# A helical minibinder on an outer membrane β-barrel domain

The target is an outer membrane protein β-barrel domain-containing protein from Alcanivoracaceae, and the binder is a 63-residue minibinder with three helices.

Target sequence: MMGATVLPAVAMANQHSYVGVQFSQVEYKESGVPDVEPTAIAIKAGAQLSDYLAVEARVGFGAGDDSASEGPAKLTIEVDNYISAYIKPTMPLGERFSVYALAGVTRSKIKGEITGVVPATSDTDSQTDLSYGVGADLNLSTNSFVSVEYARLLNGDDYDLDALSVGLGFRF

Starting design: DEEFEEEMKKAFGDLLEAFVNVLANFDDDELMENFKKKFFKLLKLAKSRPPKEVLEFFEKLFQ

A model of the two together, with the target as the first chain:
Amino acid sequence: MMGATVLPAVAMANQHSYVGVQFSQVEYKESGVPDVEPTAIAIKAGAQLSDYLAVEARVGFGAGDDSASEGPAKLTIEVDNYISAYIKPTMPLGERFSVYALAGVTRSKIKGEITGVVPATSDTDSQTDLSYGVGADLNLSTNSFVSVEYARLLNGDDYDLDALSVGLGFRF
Amino acid sequence: DEEFEEEMKKAFGDLLEAFVNVLANFDDDELMENFKKKFFKLLKLAKSRPPKEVLEFFEKLFQ
């Protein structure tokens, strides 16, 4: 009885997978609200499909909240979590350096709290929308690299999230 | 230290499994909380050693 499905072997010439971690200073932007800058951490995993293109997924969560006051009221914003998926055009610039762009989507969950007035209130908002950015990688070794990135993590209807990030990654 | 390396391998594997589980079930808060727990377990282990030693661990893991 034959019934085996043969999965194709993928040749890894000019291809690799990678995992990494990044730390982000996020800027929460909403009309009529003072800007606040919570922080976040994410794990990322991706596949470099050629020298010039990767795909990448990220799962992140808040590392620190931030607050701003308007009169007696205090607004506190925290990233609860987010999930992102990107296509990642890449341009190698020699053997140690590359630049990239990101285009994709982010689903984010943001916690907001207003205190200092009665009643105090809190809420969590979830939004999925466009995400894009640019960044650069610097190789530390054959298999390790650091990244610096500036991205619109979420280009949303009600608020935007911008992120300046540093990261560390490993290829395999 | 082989004990450190074994603990790091397990914690890293658990984190990657949690990562995949979150991607497979986006709206499951329990999976997201588990992912956070696995991340902080790995972070705590990594902070118990100098950064150079942790970097070397990951470089060896992927070689």

The binder lies across a largely hydrophobic surface of β-strands. Its first two helices cover target I43, A57, V59, F61 and I83, bordered by salt bridges to D80, R107 and K109. Its third helix rests on target F170 and F172, beside S141 and S144.

All structures and binding outcomes here come from computation, and none has been measured. Each step mutates the baseline, meaning the best design so far.

## Step 1: M32L and F58V

Binder M32, in helix 2, touches target V59, N81 and I83, while F58, in helix 3, touches F170. Versus the baseline, the double mutant is predicted to bind far worse. It has no reliable pose. Both replacements shorten the reach of a hydrophobic side chain, but their effects cannot be separated.

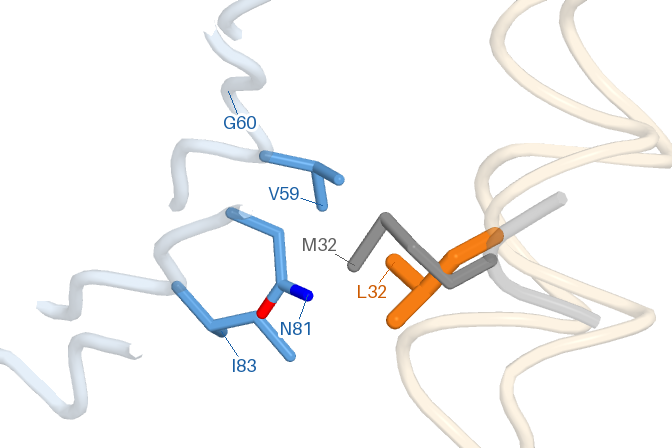
M32L near target V59, N81 and I83, with the old side chain gray, the new one orange and target residues blue. Only one of the repeated predictions is pictured each time, with dashes for its possible hydrogen bonds; the text follows the consensus of the predictions, so the two can differ.

## Step 2: V22I

Binder V22, in helix 1, sits against target V59 and I83. If V22I is applied, binding is expected to go down. Isoleucine keeps both partners, but binder L23 loses V59, suggesting that the extra methyl group disturbs a close fit.

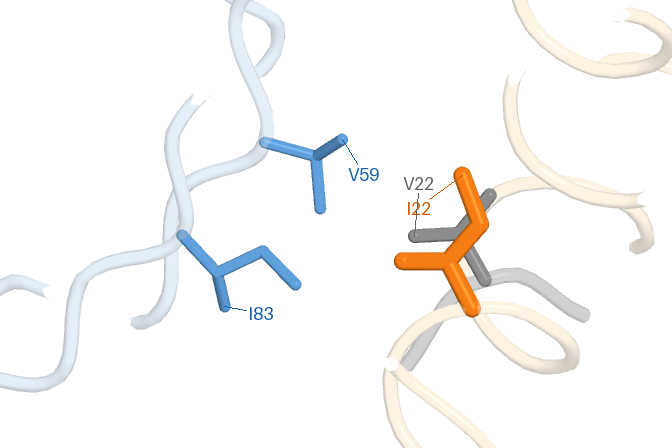
V22I beside target V59 and I83.

## Step 3: L23W and K36H

Binder L23, in helix 1, covers target A57 and V59. K36, in helix 2, lies along target F61 and forms both a salt bridge and a backbone hydrogen bond with D80. Following these mutations, predicted binding is greatly reduced, and the pose is uncertain. Tryptophan may be too bulky, and histidine lacks lysine's reach and dependable charge.

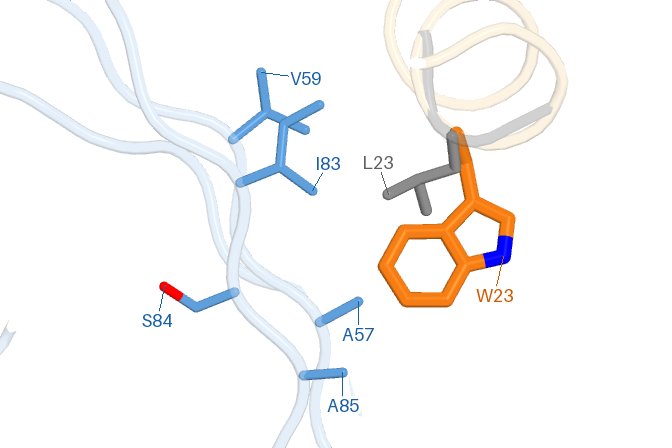
L23W overlaid on the baseline pose, near target A57, V59 and I83.

## Step 4: F19M and K36M

Binder F19, in helix 1, spans target I43, K44, A45, A57, R58 and V59, and K36 pairs with D80. As a variant of the baseline, this design is modelled as a far weaker binder. No dependable pose emerges. Methionine supplies neither a flat ring nor a positive charge, and either loss could matter.

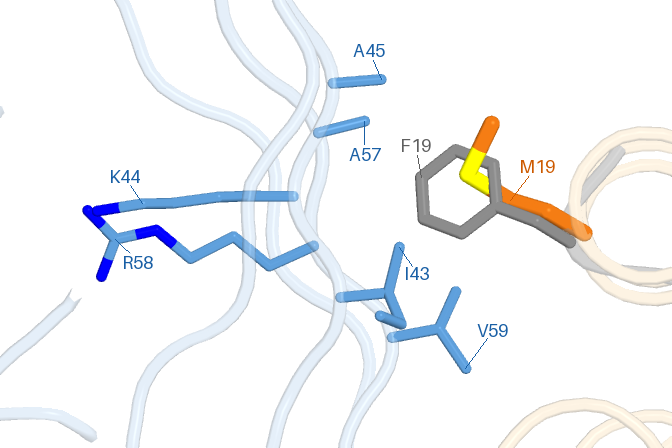
F19M overlaid on the baseline pose, near target I43, A45, A57 and V59.

## Step 5: F39S

Binder F39, in helix 2, meets target V21, I41, I43 and F61. Versus the baseline, F39S is predicted to bind far worse, with no settled placement. A small polar serine probably leaves this hydrophobic patch uncovered.

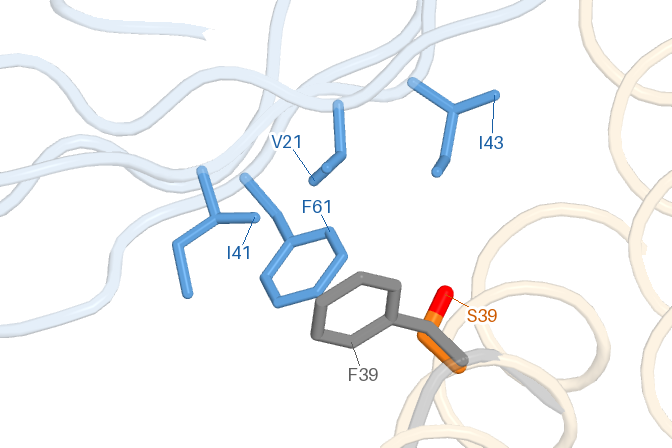
F39S overlaid on the baseline pose, near target V21, I41, I43 and F61.

## Step 6: F19I

The ring of binder F19 lies over target A45, A57 and their neighbours. If F19I is applied, binding is expected to fall sharply. The pose again becomes unreliable. Hydrophobicity alone seems insufficient: a branched side chain probably cannot fill the shallow space above the alanines as phenylalanine does.

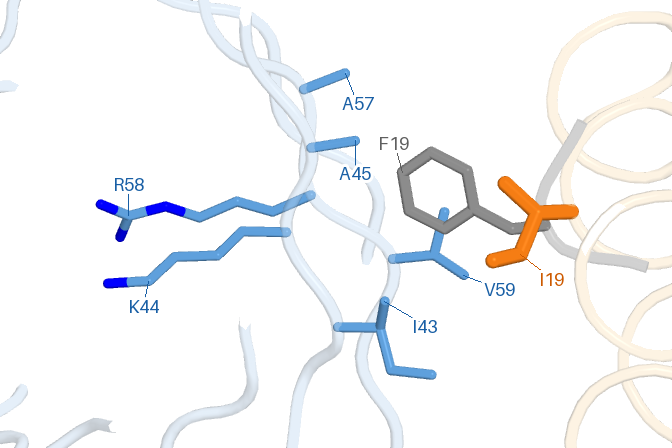
F19I near target I43, A45, A57 and V59.

## Step 7: L55Y

Binder L55, in helix 3, touches target F170. Following L55Y, predicted binding is enhanced, and this design becomes the baseline. Tyrosine keeps F170 and adds a hydrogen bond to target S144, although binder F39 loses V21 and E59 loses F170. A larger aromatic side chain plausibly suits this border between hydrophobic and polar surface.

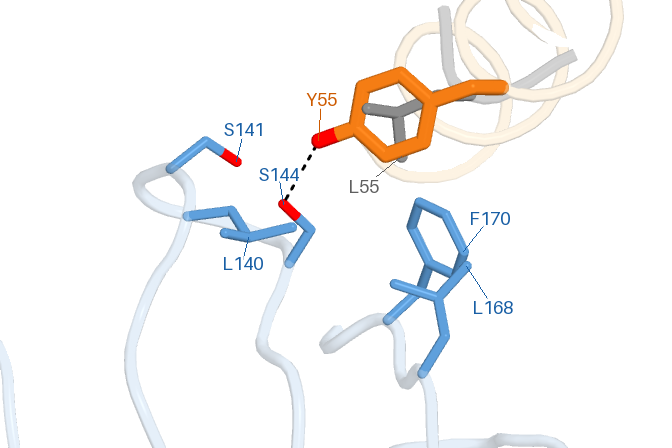
L55Y beside target S144 and F170.

## Step 8: D27A and K36L

Binder D27, in the loop after helix 1, forms a salt bridge with target R107, as K36 does with D80. As a variant of the baseline, the double mutant is modelled as a far weaker binder and cannot be placed with confidence. Neither replacement can form a salt bridge, a likely cost that cannot be divided between them.

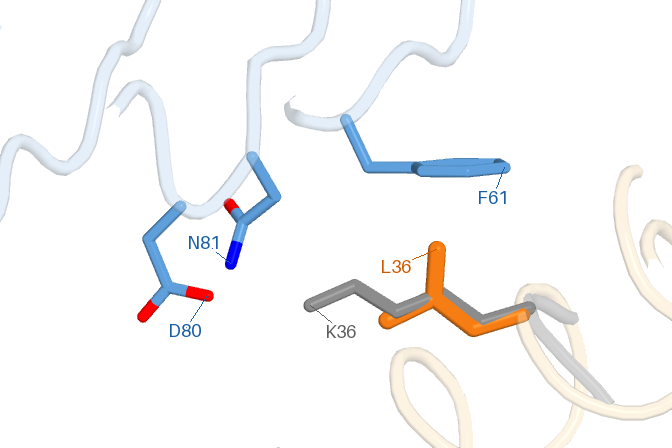
K36L overlaid on the baseline pose, near target F61, D80 and N81.

## Step 9: Y55S

Binder Y55 touches target F170 and hydrogen-bonds to S144. Versus the baseline, Y55S is predicted to bind worse. Serine makes no persistent target contact, and binder E59 loses its hydrogen bonds to S141 and S144. A hydroxyl apparently offers little without the ring's reach and surface.

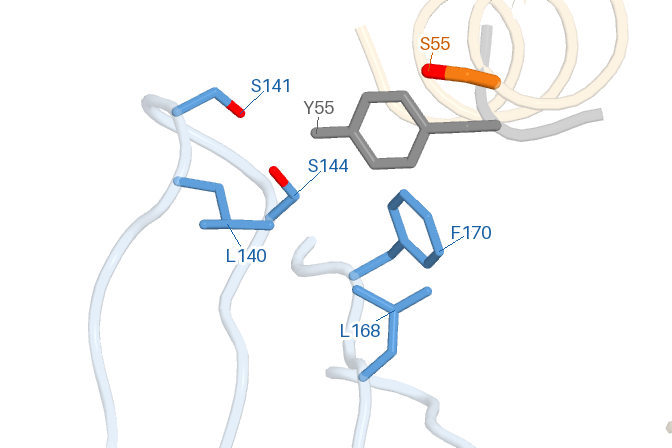
Y55S near target S141, S144 and F170.

## Step 10: D29K and F40Y

In helix 2, binder D29 forms a salt bridge with target K109, and F40 touches F61. If both mutations are applied, binding is expected to stay about flat, so the baseline stands. K29 only grazes K109, while Y40 retains F61. That salt bridge appears dispensable, at least in this combination.

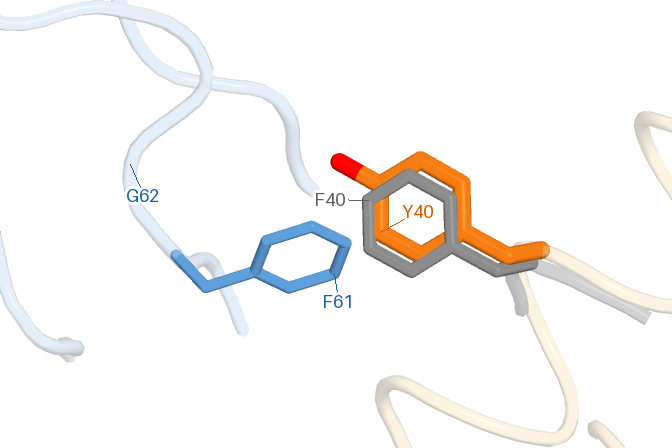
F40Y beside target F61 and G62.

## Step 11: F19Y and L23Y

Binder F19 and L23 share target A57 and V59, with F19 extending to I43. Following the two mutations, predicted binding is greatly reduced. The binder adopts a different pose: Y19 touches A57, V59 and I83 and hydrogen-bonds to the backbone of target S84, while Y23 touches I83. The original site may not accommodate the added bulk and hydroxyls.

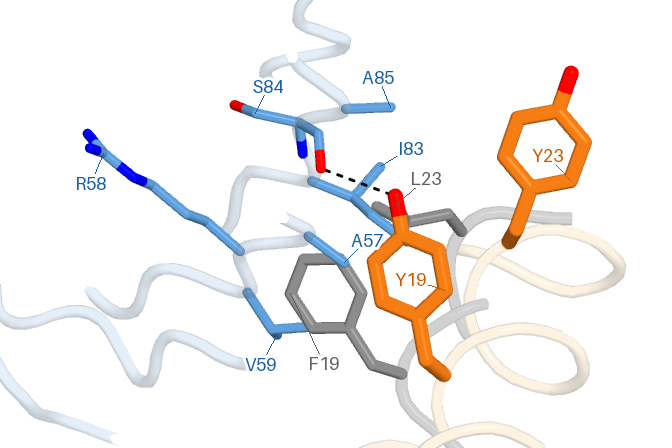
F19Y and L23Y near target A57, V59, I83 and S84, with the old binder overlaid on the new pose.

## Step 12: D29W and M32L

Binder D29 pairs with target K109, and M32 reaches V59, N81 and I83. As a variant of the baseline, this design is modelled as a far weaker binder. W29 scarcely meets K109, L32 retains only N81, and binder K36 loses its salt bridge to D80. Alongside steps 1 and 10, this casts suspicion on M32L, though tryptophan could also contribute.

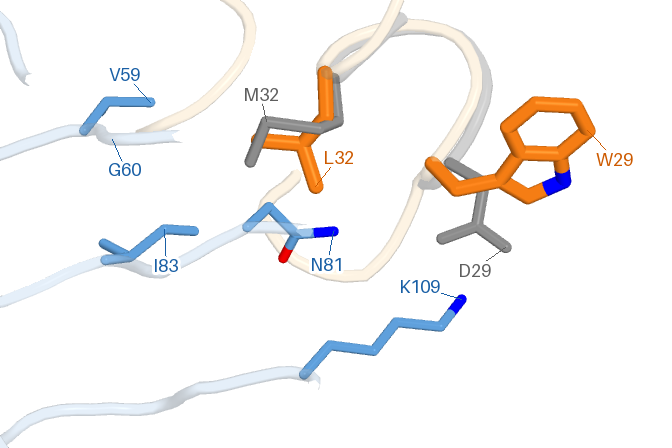
M32L and D29W near target V59, N81, I83 and K109.

## Step 13: F26A and Y55D

Binder F26, in the loop after helix 1, rests on target I83, and Y55 engages S144 and F170. Versus the baseline, the double mutant is predicted to bind far worse. A26 merely brushes I83 and R107, and D55 holds no lasting contact. Elsewhere, binder L15 loses I43, F58 loses F170, and E59 loses its hydrogen bond to S141. Removing both rings seems to loosen the interface broadly.

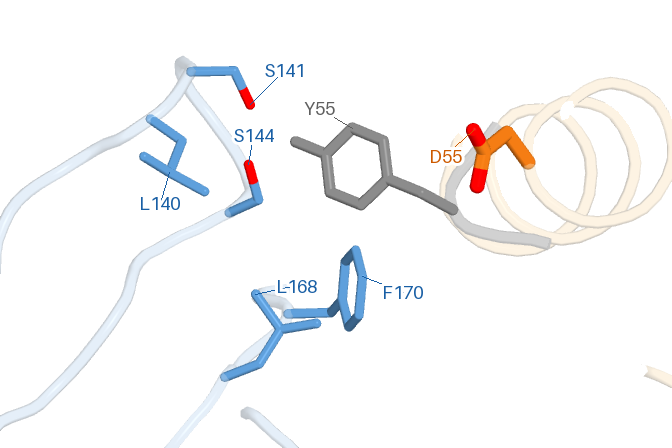
Y55D near target S141, S144 and F170.

## Step 14: Q63A

Binder Q63, the last residue, only skims target N143. If Q63A is applied, binding is expected to stay about level, and the mutation is not kept. Alanine's contact is similarly faint, suggesting that this side chain contributes little.

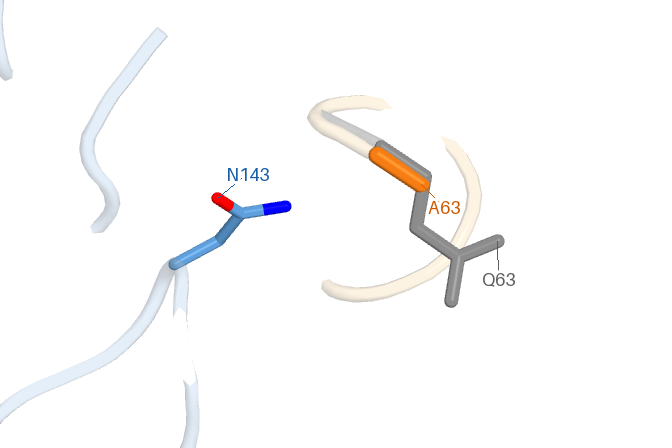
Q63A near target N143.

## Step 15: E59Q and F62L

In helix 3, binder E59 hydrogen-bonds to target S141 and S144. F62 touches V19, F170 and F172, and its backbone hydrogen-bonds to N143. Following these mutations, predicted binding is enhanced, and both enter the baseline. Q59 keeps S141, loses S144 and takes over the backbone bond to N143, while L62 keeps only F170 and F172. The contacts do not explain the gain. A neutral amide may be cheaper to bury than a carboxylate, but neither mutation is tested alone.

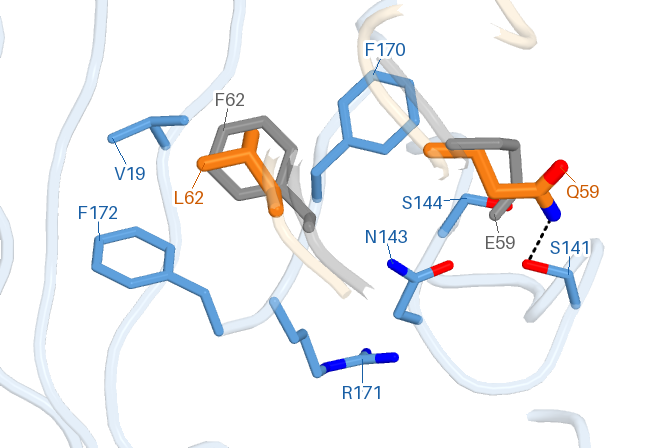
F62L and E59Q near target V19, S141, N143, S144, F170 and F172.

## Step 16: Y55F and L62F

Binder Y55 touches target S144 and F170, hydrogen-bonding to the serine, and L62 touches F170 and F172. As a variant of the baseline, this design is modelled as an about equally effective binder, and it is not adopted. F55 lacks the hydrogen bond but contacts L140, S144, L168 and F170, while F62 regains V19. Unless the two effects cancel, the ring at 55 appears to matter more than its hydroxyl.

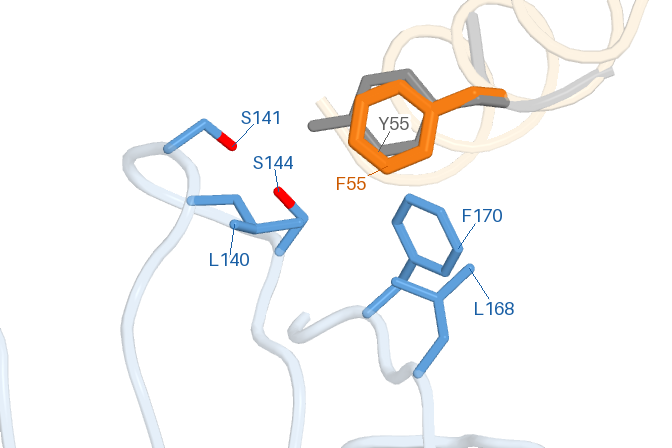
Y55F beside target L140, S144, L168 and F170.

## The final design

The best design carries L55Y, E59Q and F62L, all in helix 3. It is predicted to bind far better than the start, with a confidently modelled interface.

Final sequence: DEEFEEEMKKAFGDLLEAFVNVLANFDDDELMENFKKKFFKLLKLAKSRPPKEVYEFFQKLLQ

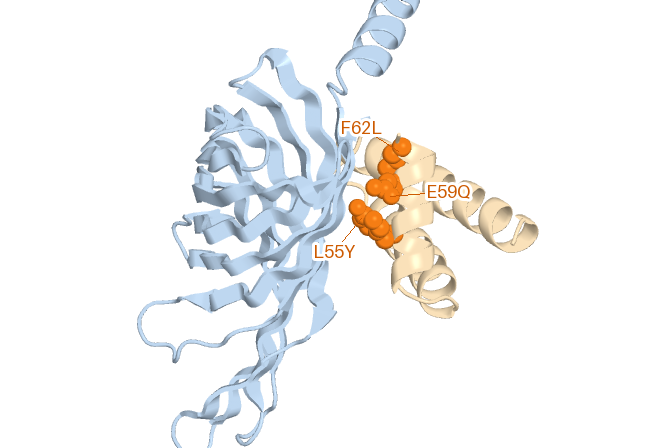
The final complex, with the target pale blue, the binder pale orange and the side chains changed from the start as orange spheres.

## What the target wants

The predictions favor a closely fitted hydrophobic core: phenylalanine at binder 19 over target A45 and A57, phenylalanine at 39 against I41, I43 and F61, and valine at 22 against V59 and I83. They also support keeping binder L23, F26, M32 and F58 and the salt bridges from D27 and K36, although these are changed only in pairs.

Along helix 3, they favor an aromatic ring at 55 beside target F170, and glutamine at 59 near S141, accompanied by leucine or phenylalanine at 62. Binder positions 29, 40 and 63 appear to tolerate some change. They disfavor small polar residues at 39 or 55, replacements for F19, and extra bulk at 22 or possibly 23.